Researcher: The target is a redoxin domain-containing protein from Sphingobacterium: MHTLSIPRFLLICFFVLSSHPISAQQRQNLGKHILIDVSTELPHRIEVSKAIAVFFLSPECPLCQRYTQTITQLRQQYKQQIDFIGVFPGRAYSLEDIKQFATKYKVDMALYQDPDFQFTRALEATVTPSVALYDTTGLQYFGAIDNALQELGKKRVAVTKHYLQDAIASLLANKPIQVKNTVAKGCFINTR

The starting design is a 63-residue minibinder: NDESDRRFAYDLIMAEDNYGASEEDAEFFERLFRKAKKAGSEEAIELLFELMQNFMERKARQQ

Folding the sequences together gives this model.
């Protein structure tokens, strides 16, 4: 019995589908990394079954403190369609410090600590507050929550650019997101 | 007893002190293992070992 020429034919098939590089941030598996659930103090992996908004926060960042109301309002509006979580990079603040922040500012979303910055680095977060919006296809929006802050210490009377809300609305309507990336301003994340 | 279990993660990390791990790092993981043991969660303990191993490997690369 002779083997036919099938093996020679299979070598050609591997050339076709590697032409579109995707950034590490874009293709990030959020469940790959272990976070610490602030409320239980137990380790946790994020499960992505629907769209998720990931907020990078620090308890003593004045902009984070001010944005908690906006985050809470957005969560109240979209929590049935979008998961909302807060991630606190590093260990400069204890789990108790984060619990006190959540109590003081009435934060009602799930909160996690990223004790070794692995999740923070993977999502390429460099500033608090900043937000990443993911769905099952990958990154949909990254940057500032809105344009309430024009510069440090100066807040708009009325917000005119609702970056995250517009991204969520477009995503839920199955429409292209017009603004996919902005530059967040705030407190630098020191991952060293 | 809880006392011997509480010191396990601490002793393991401090035995690896040539990787740049600190006493604060060891205390951090010991607290987490104590919480996971109190909760009776084998899955949490396994995740904490993975987290601690990843941490130690990162510290080793940075030295």
């Amino acid at each position: 019995m002779h083997t036919l020429s099938i093996p020679r034919f299979l070598l050609i098939c591997f050339f076709v589908l590697s032409s579109h590089p995707i950034s590490a941030q874009q293709r990030q598996n959020l469940g790959k990394h272990i976070l610490i659930d602030v409320s239980t103090e137990l380790p946790h992996r994020i499960e992505v079954s629907k769209a998720i908004a990931v907020f990078f926060l620090s308890p003593e960042c004045p902009l984070c403190q001010r944005y908690t109301q906006t985050i809470t309002q957005l969560r109240q509006q979209y929590k049935q369609q979008i998961d909302f979580i807060g991630v606190f990079p590093g260990r400069a603040y204890s789990l108790e410090d984060i619990k006190q922040f959540a109590t003081k500012y009435k934060v009602d979303m799930a909160l996690y600590q990223d004790p070794d910055f692995q999740f923070t680095r993977a999502l390429e977060a460099t500033v608090t507050p900043s937000v990443a919006l993911y769905d099952t296809t990958g990154l949909q929006y990254f940057g500032a929550i809105d344009n309430a802050l024009q510069e440090l210490g100066k807040k708009r009377v009325a917000v005119t650019k609702h970056y995250l809300q517009d991204a969520i609305a477009s995503l839920l309507a199955n429409k292209p997101i017009q603004v996919k990336n902005t530059v967040a301003k705030g407190c630098f994340i020191n991952t060293r | 007893n809880d006392e011997s279990d509480r010191r396990f993660a601490y002793d393991l990390i401090m035995a690896e002190d040539n990787y740049g791990a600190s006493e604060e790092d060891a205390e951090f993981f010991e607290r987490l293992f104590r919480k996971a043991k109190k909760a009776g969660s084998e899955e949490a303990i396994e995740l904490l070992f993975e987290l601690m191993q990843n941490f130690m490997e990162r510290k080793a690369r940075q030295q």

Where do they meet?

Modeller: Binder helices 2 and 3 cover a hydrophobic patch formed by target Ile34, Ile36, Leu42, Pro43 and Pro115. Around it, binder Asp25 pairs with target Arg91, binder Arg31 and Lys35 with target Glu41, binder Glu50 with target Arg45, and binder Arg58 with target Asp116. Every structure and binding outcome here is computed, not measured.

Researcher: What does Glu30Arg + Ser41Asn + Leu51Tyr do for the binder?

Modeller: Computed binding goes down sharply. Tyr51 keeps leucine's contact with target Ile34, reaches target Pro115 and hydrogen-bonds to target Asp116. Position 30 stays unengaged, while loop residue Asn41 grazes target Leu42, which binder Ala39 loses. These contacts don't readily explain the drop.

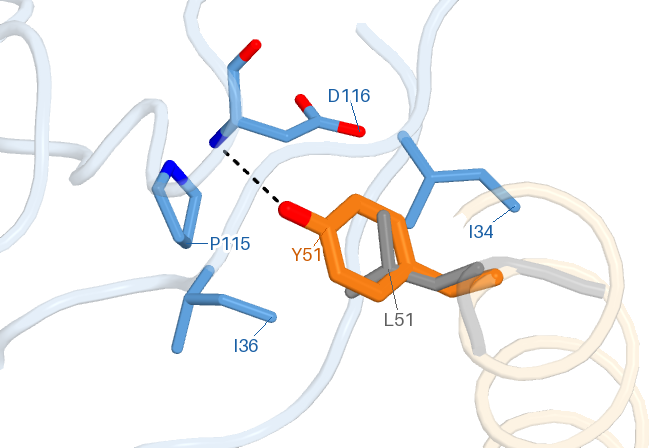
Leu51Tyr near target Ile34, Pro115 and Asp116, with the old side chain gray, the new orange and target residues blue. These views use one predicted model apiece and draw its polar contacts as dashes; the discussion ignores those that don't recur across predictions.

Researcher: And Leu32Phe + Ala39Ile + Arg58Glu?

Modeller: The calculation disfavors it. In a shifted pose, Phe32 reaches more surface, Ile39 keeps target Leu42, and Glu58 pairs with target Arg121 instead of Asp116. Binder Lys35 also loses target Glu41, so the broken salt bridges may outweigh the gains.

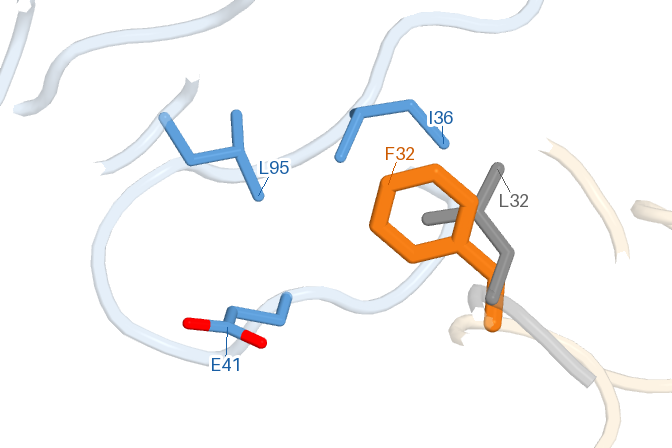
Leu32Phe beside target Ile36, Glu41 and Leu95.

Researcher: What about Glu24Tyr + Asn54Gly + Gln62Leu?

Modeller: It is far inferior by the score, with no reliable placement on the target. The original residues make little or no contact, so glycine destabilizing helix 3 is one possible cause.

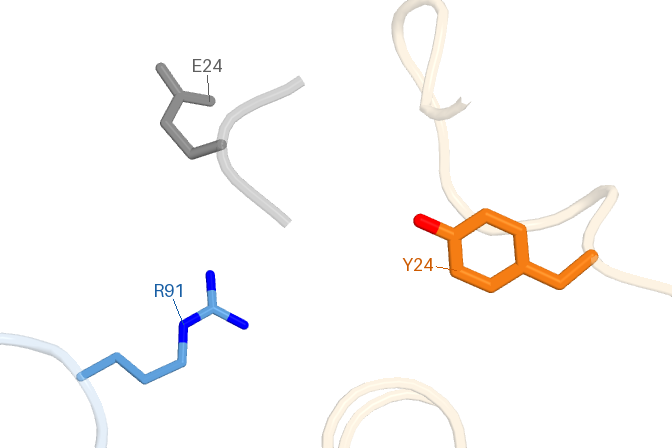
Glu24Tyr overlaid on the earlier pose, near target Arg91.

Researcher: Leu47Tyr + Leu48Pro + Leu51Val?

Modeller: This candidate is predicted to be very harmful, and its docking is uncertain. The leucines together cover target Ile34 and Pro43. Reshaping them probably spoils that fit, and proline tends to break helices.

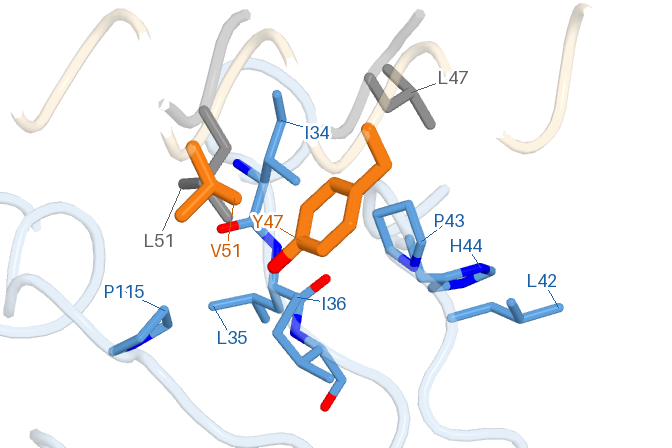
Leu47Tyr and Leu51Val on the earlier pose, around target Ile34, Pro43 and Pro115.

Researcher: How does Lys35Leu + Arg58His fare?

Modeller: It is strongly disfavored, leaving the binding mode unresolved. Leucine and mostly neutral histidine presumably cannot replace the positive charges facing target Glu41 and Asp116.

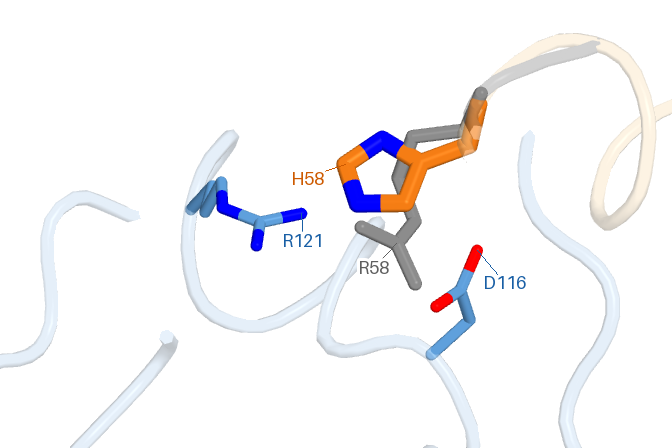
Arg58His superimposed on the earlier pose, by target Asp116 and Arg121.

Researcher: Asp25Ser + Phe28Trp + Arg31Glu?

Modeller: Computed binding falls steeply, and no dependable complex emerges. Serine removes the charge paired with target Arg91, glutamate could repel target Glu41, and tryptophan may crowd phenylalanine's place against target Pro115.

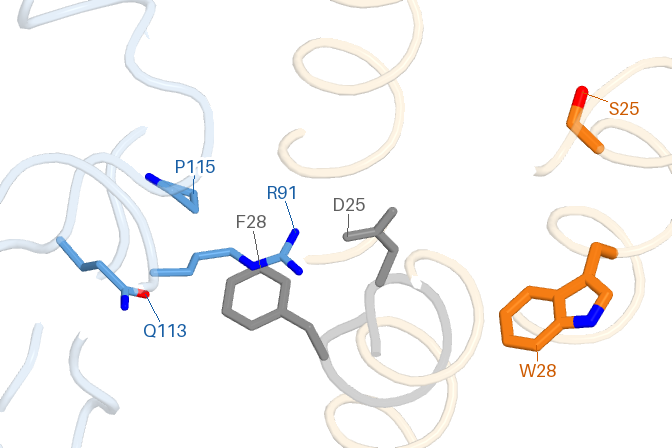
Phe28Trp and Asp25Ser on the earlier pose, with target Arg91, Gln113 and Pro115.

Researcher: Leu32Glu + Lys35Ile + Leu48Met?

Modeller: This is far inferior by the score, with no clear docking. Plausibly, charge is unwelcome where binder Leu32 meets target Ile36, and isoleucine forfeits the bridge to target Glu41. Methionine's effect near target Pro43 can't be separated out.

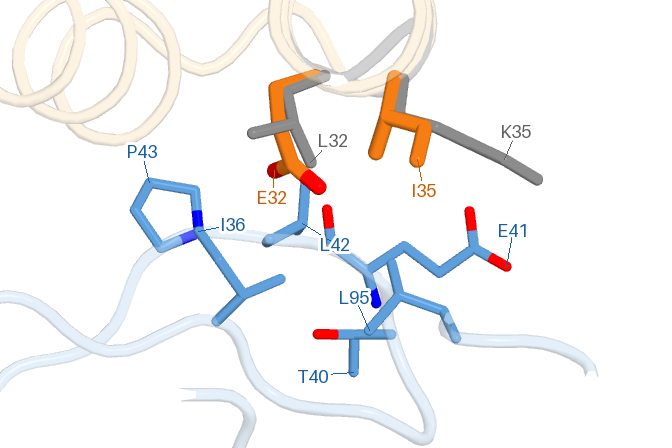
Lys35Ile and Leu32Glu on the earlier pose, near target Ile36 and Glu41.

Researcher: What of Arg31Leu + Leu51Ala + Phe55Leu?

Modeller: The calculation strongly disfavors it. Position 31 loses its bridge to target Glu41. Ala51 and Leu55 still meet target Ile34 and Asp116 respectively, but these smaller side chains probably bury less surface.

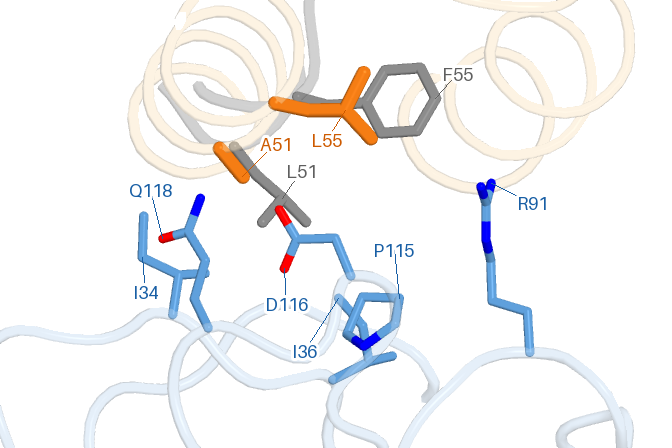
Leu51Ala and Phe55Leu near target Ile34, Pro115 and Asp116.

Researcher: Still from the starting design, Ile13Lys + Leu51Tyr?

Modeller: Computed binding goes up, making this the current lead. Where leucine meets only target Ile34, tyrosine also lies against target Pro115 and hydrogen-bonds to target Asp116. A ring tipped with a hydroxyl seems suited to that mixed surface. The pose shifts, bringing binder Phe28 to target Ile36 and binder Leu47 to target His44, while binder Arg31 loses its bridge and binder Ala44 and Leu48 ease off target Pro43.

Position 13, in helix 1, makes no lasting contact, which points toward tyrosine. Yet neither substitution is isolated, and tyrosine makes similar contacts in the disfavored first candidate, so its companions matter.

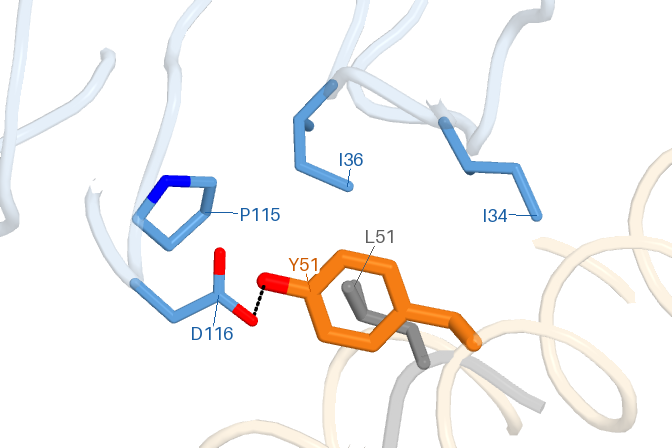
Leu51Tyr among target Ile34, Ile36, Pro115 and Asp116.

Researcher: On that lead, Phe28Leu + Phe49Leu + Asn54Glu?

Modeller: It is predicted to be harmless but no better, so it isn't kept. Leu28 retains target Arg91 and Pro115 while losing Ile36, suggesting the ring is dispensable. Position 49 stays off the interface, and 54 only brushes it.

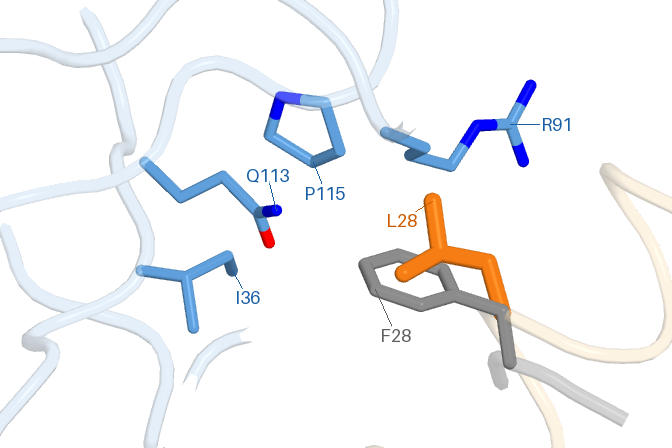
Phe28Leu beside target Ile36, Arg91 and Pro115.

Researcher: Ala44Tyr + Leu48Ile + Asn54Met?

Modeller: Computed binding drops greatly. Tyr44 and Ile48 gain packing against target Pro43 and Met54 stays peripheral, but binder Leu47 loses target His44. Added bulk may seat helix 3 less well, though the contacts leave this unclear.

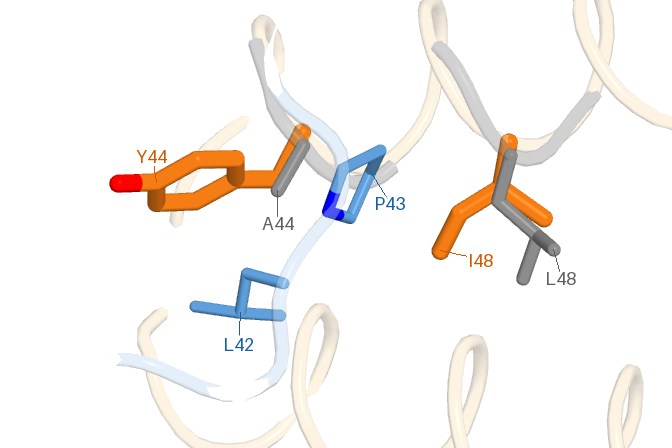
Ala44Tyr and Leu48Ile by target Leu42 and Pro43.

Researcher: And Ala36Met + Glu50Asp?

Modeller: The pair is strongly disfavored and can't be placed reliably. Binder Ala36 just reaches target Leu42, perhaps leaving no room for methionine. Aspartate keeps the charge but may be too short to serve both target Ile34 and Arg45.

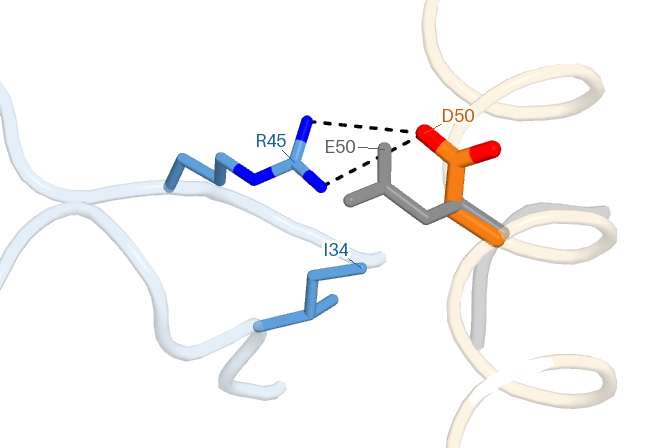
Glu50Asp with target Ile34 and Arg45.

Researcher: Glu24Trp + Ala39Tyr + Tyr51Val?

Modeller: By the score it is far inferior, and its pose is uncertain. Valine cannot supply tyrosine's hydrogen bond to target Asp116, and the new rings may crowd target Arg91 and Leu42.

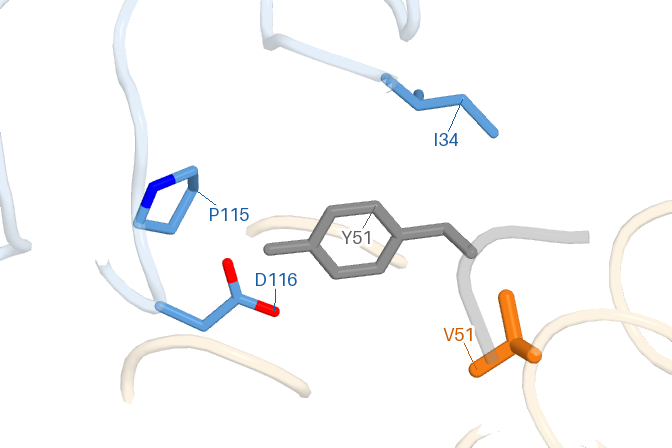
Tyr51Val overlaid on the earlier pose, near target Ile34, Pro115 and Asp116.

Researcher: How about Phe28His + Glu50Lys + Arg58Leu?

Modeller: Computed binding goes down. His28 loses target Ile36, but so does the tolerated leucine. The likelier cost is losing the bridges to target Arg45 and Asp116, although Lys50 still rests against target Ile34.

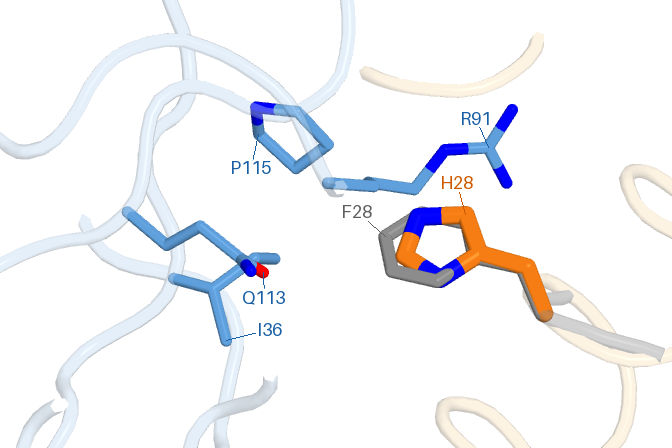
Phe28His beside target Ile36, Arg91 and Pro115.

Researcher: Asp25Glu + Ala36Leu?

Modeller: This is predicted to be very harmful, with no settled docking. The longer acid may misalign the bridge to target Arg91, or position 36 may again lack room beside target Leu42.

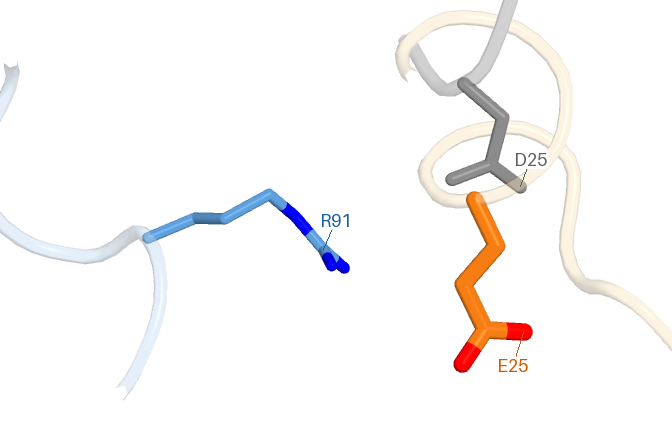
Asp25Glu near target Arg91.

Researcher: Glu24Asp + Phe28Leu + Leu48Ala?

Modeller: The calculation favors it, and it becomes the current lead. Position 24 goes from grazing target Arg91 to a backbone hydrogen bond with it. Leu28 keeps target Arg91 and Pro115. Ala48, like leucine, only skims target Pro43, but binder Ala44 regains that proline, perhaps because a smaller neighbor lets it approach. The earlier neutral candidate also has Leu28 and that hydrogen bond, so those features alone may not explain the gain.

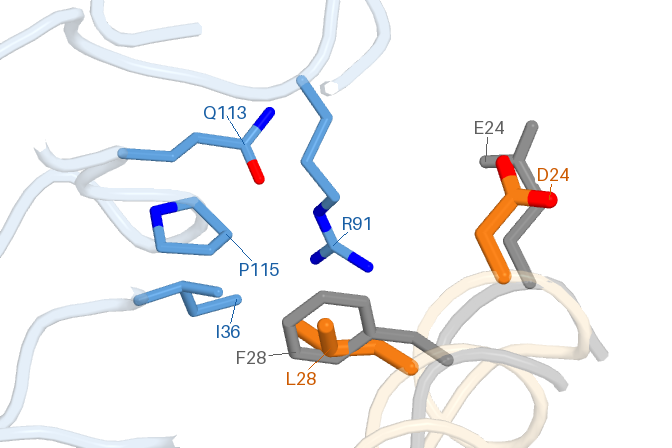
Phe28Leu and Glu24Asp near target Ile36, Arg91 and Pro115.

Researcher: From there, Ala36Asp + Leu47Tyr?

Modeller: Computed binding falls sharply, without a trustworthy pose. Binder Leu47 nestles among target Ile34, Pro43, His44 and Arg45, where tyrosine may not fit. Aspartate would also put charge beside hydrophobic target Leu42.

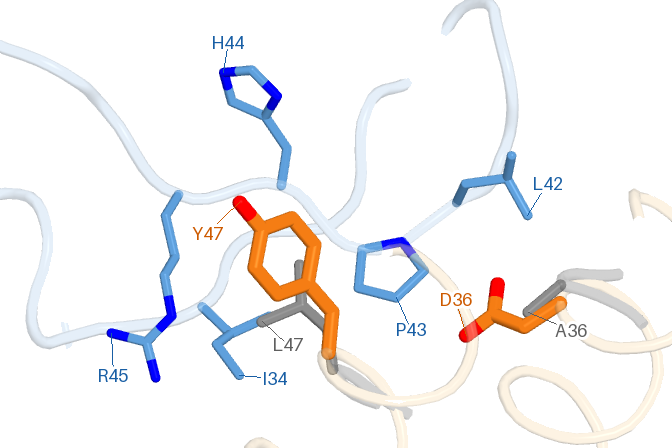
Leu47Tyr and Ala36Asp around target Ile34, Leu42, Pro43, His44 and Arg45.

Researcher: Which design is best overall?

Modeller: The current lead, carrying Ile13Lys + Glu24Asp + Phe28Leu + Leu48Ala + Leu51Tyr, is far superior to the start by the score and has a confidently predicted interface: NDESDRRFAYDLKMAEDNYGASEDDAELFERLFRKAKKAGSEEAIELAFEYMQNFMERKARQQ

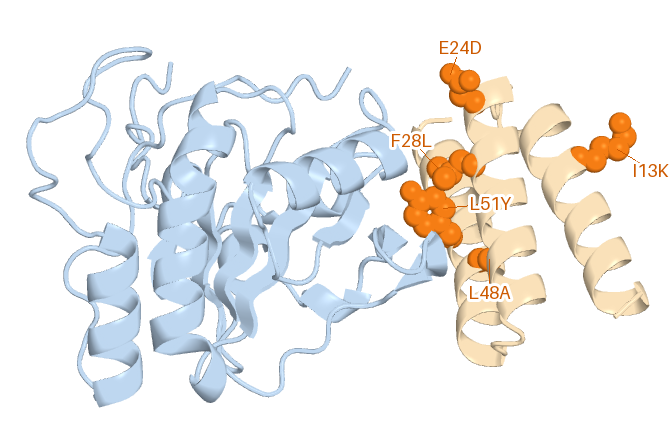
The final complex, with the target pale blue, the binder pale orange and side chains changed from the start as orange spheres.

Researcher: What does this target want from a binder?

Modeller: The predictions favor moderate hydrophobic side chains in the middle: binder Leu28 on target Arg91 and Pro115, binder Leu32 on target Ile36, and binder Leu47 between target Ile34 and Pro43. Binder Tyr51 joins packing on target Ile34 and Pro115 to a hydrogen bond with target Asp116. Near target Leu42 and Pro43, the best design has small alanines at 36, 39, 44 and 48.

Around the edge, they favor complementary charges: binder Asp25 and Glu50 for target Arg91 and Arg45, and binder Lys35 and Arg58 for target Glu41 and Asp116. They disfavor candidates that remove those charges, resize those acids, enlarge binder positions 36, 39, 44 or 47, put charge on the hydrophobic patch, or place proline or glycine in helix 3. Since the substitutions come in groups, each preference is an inference.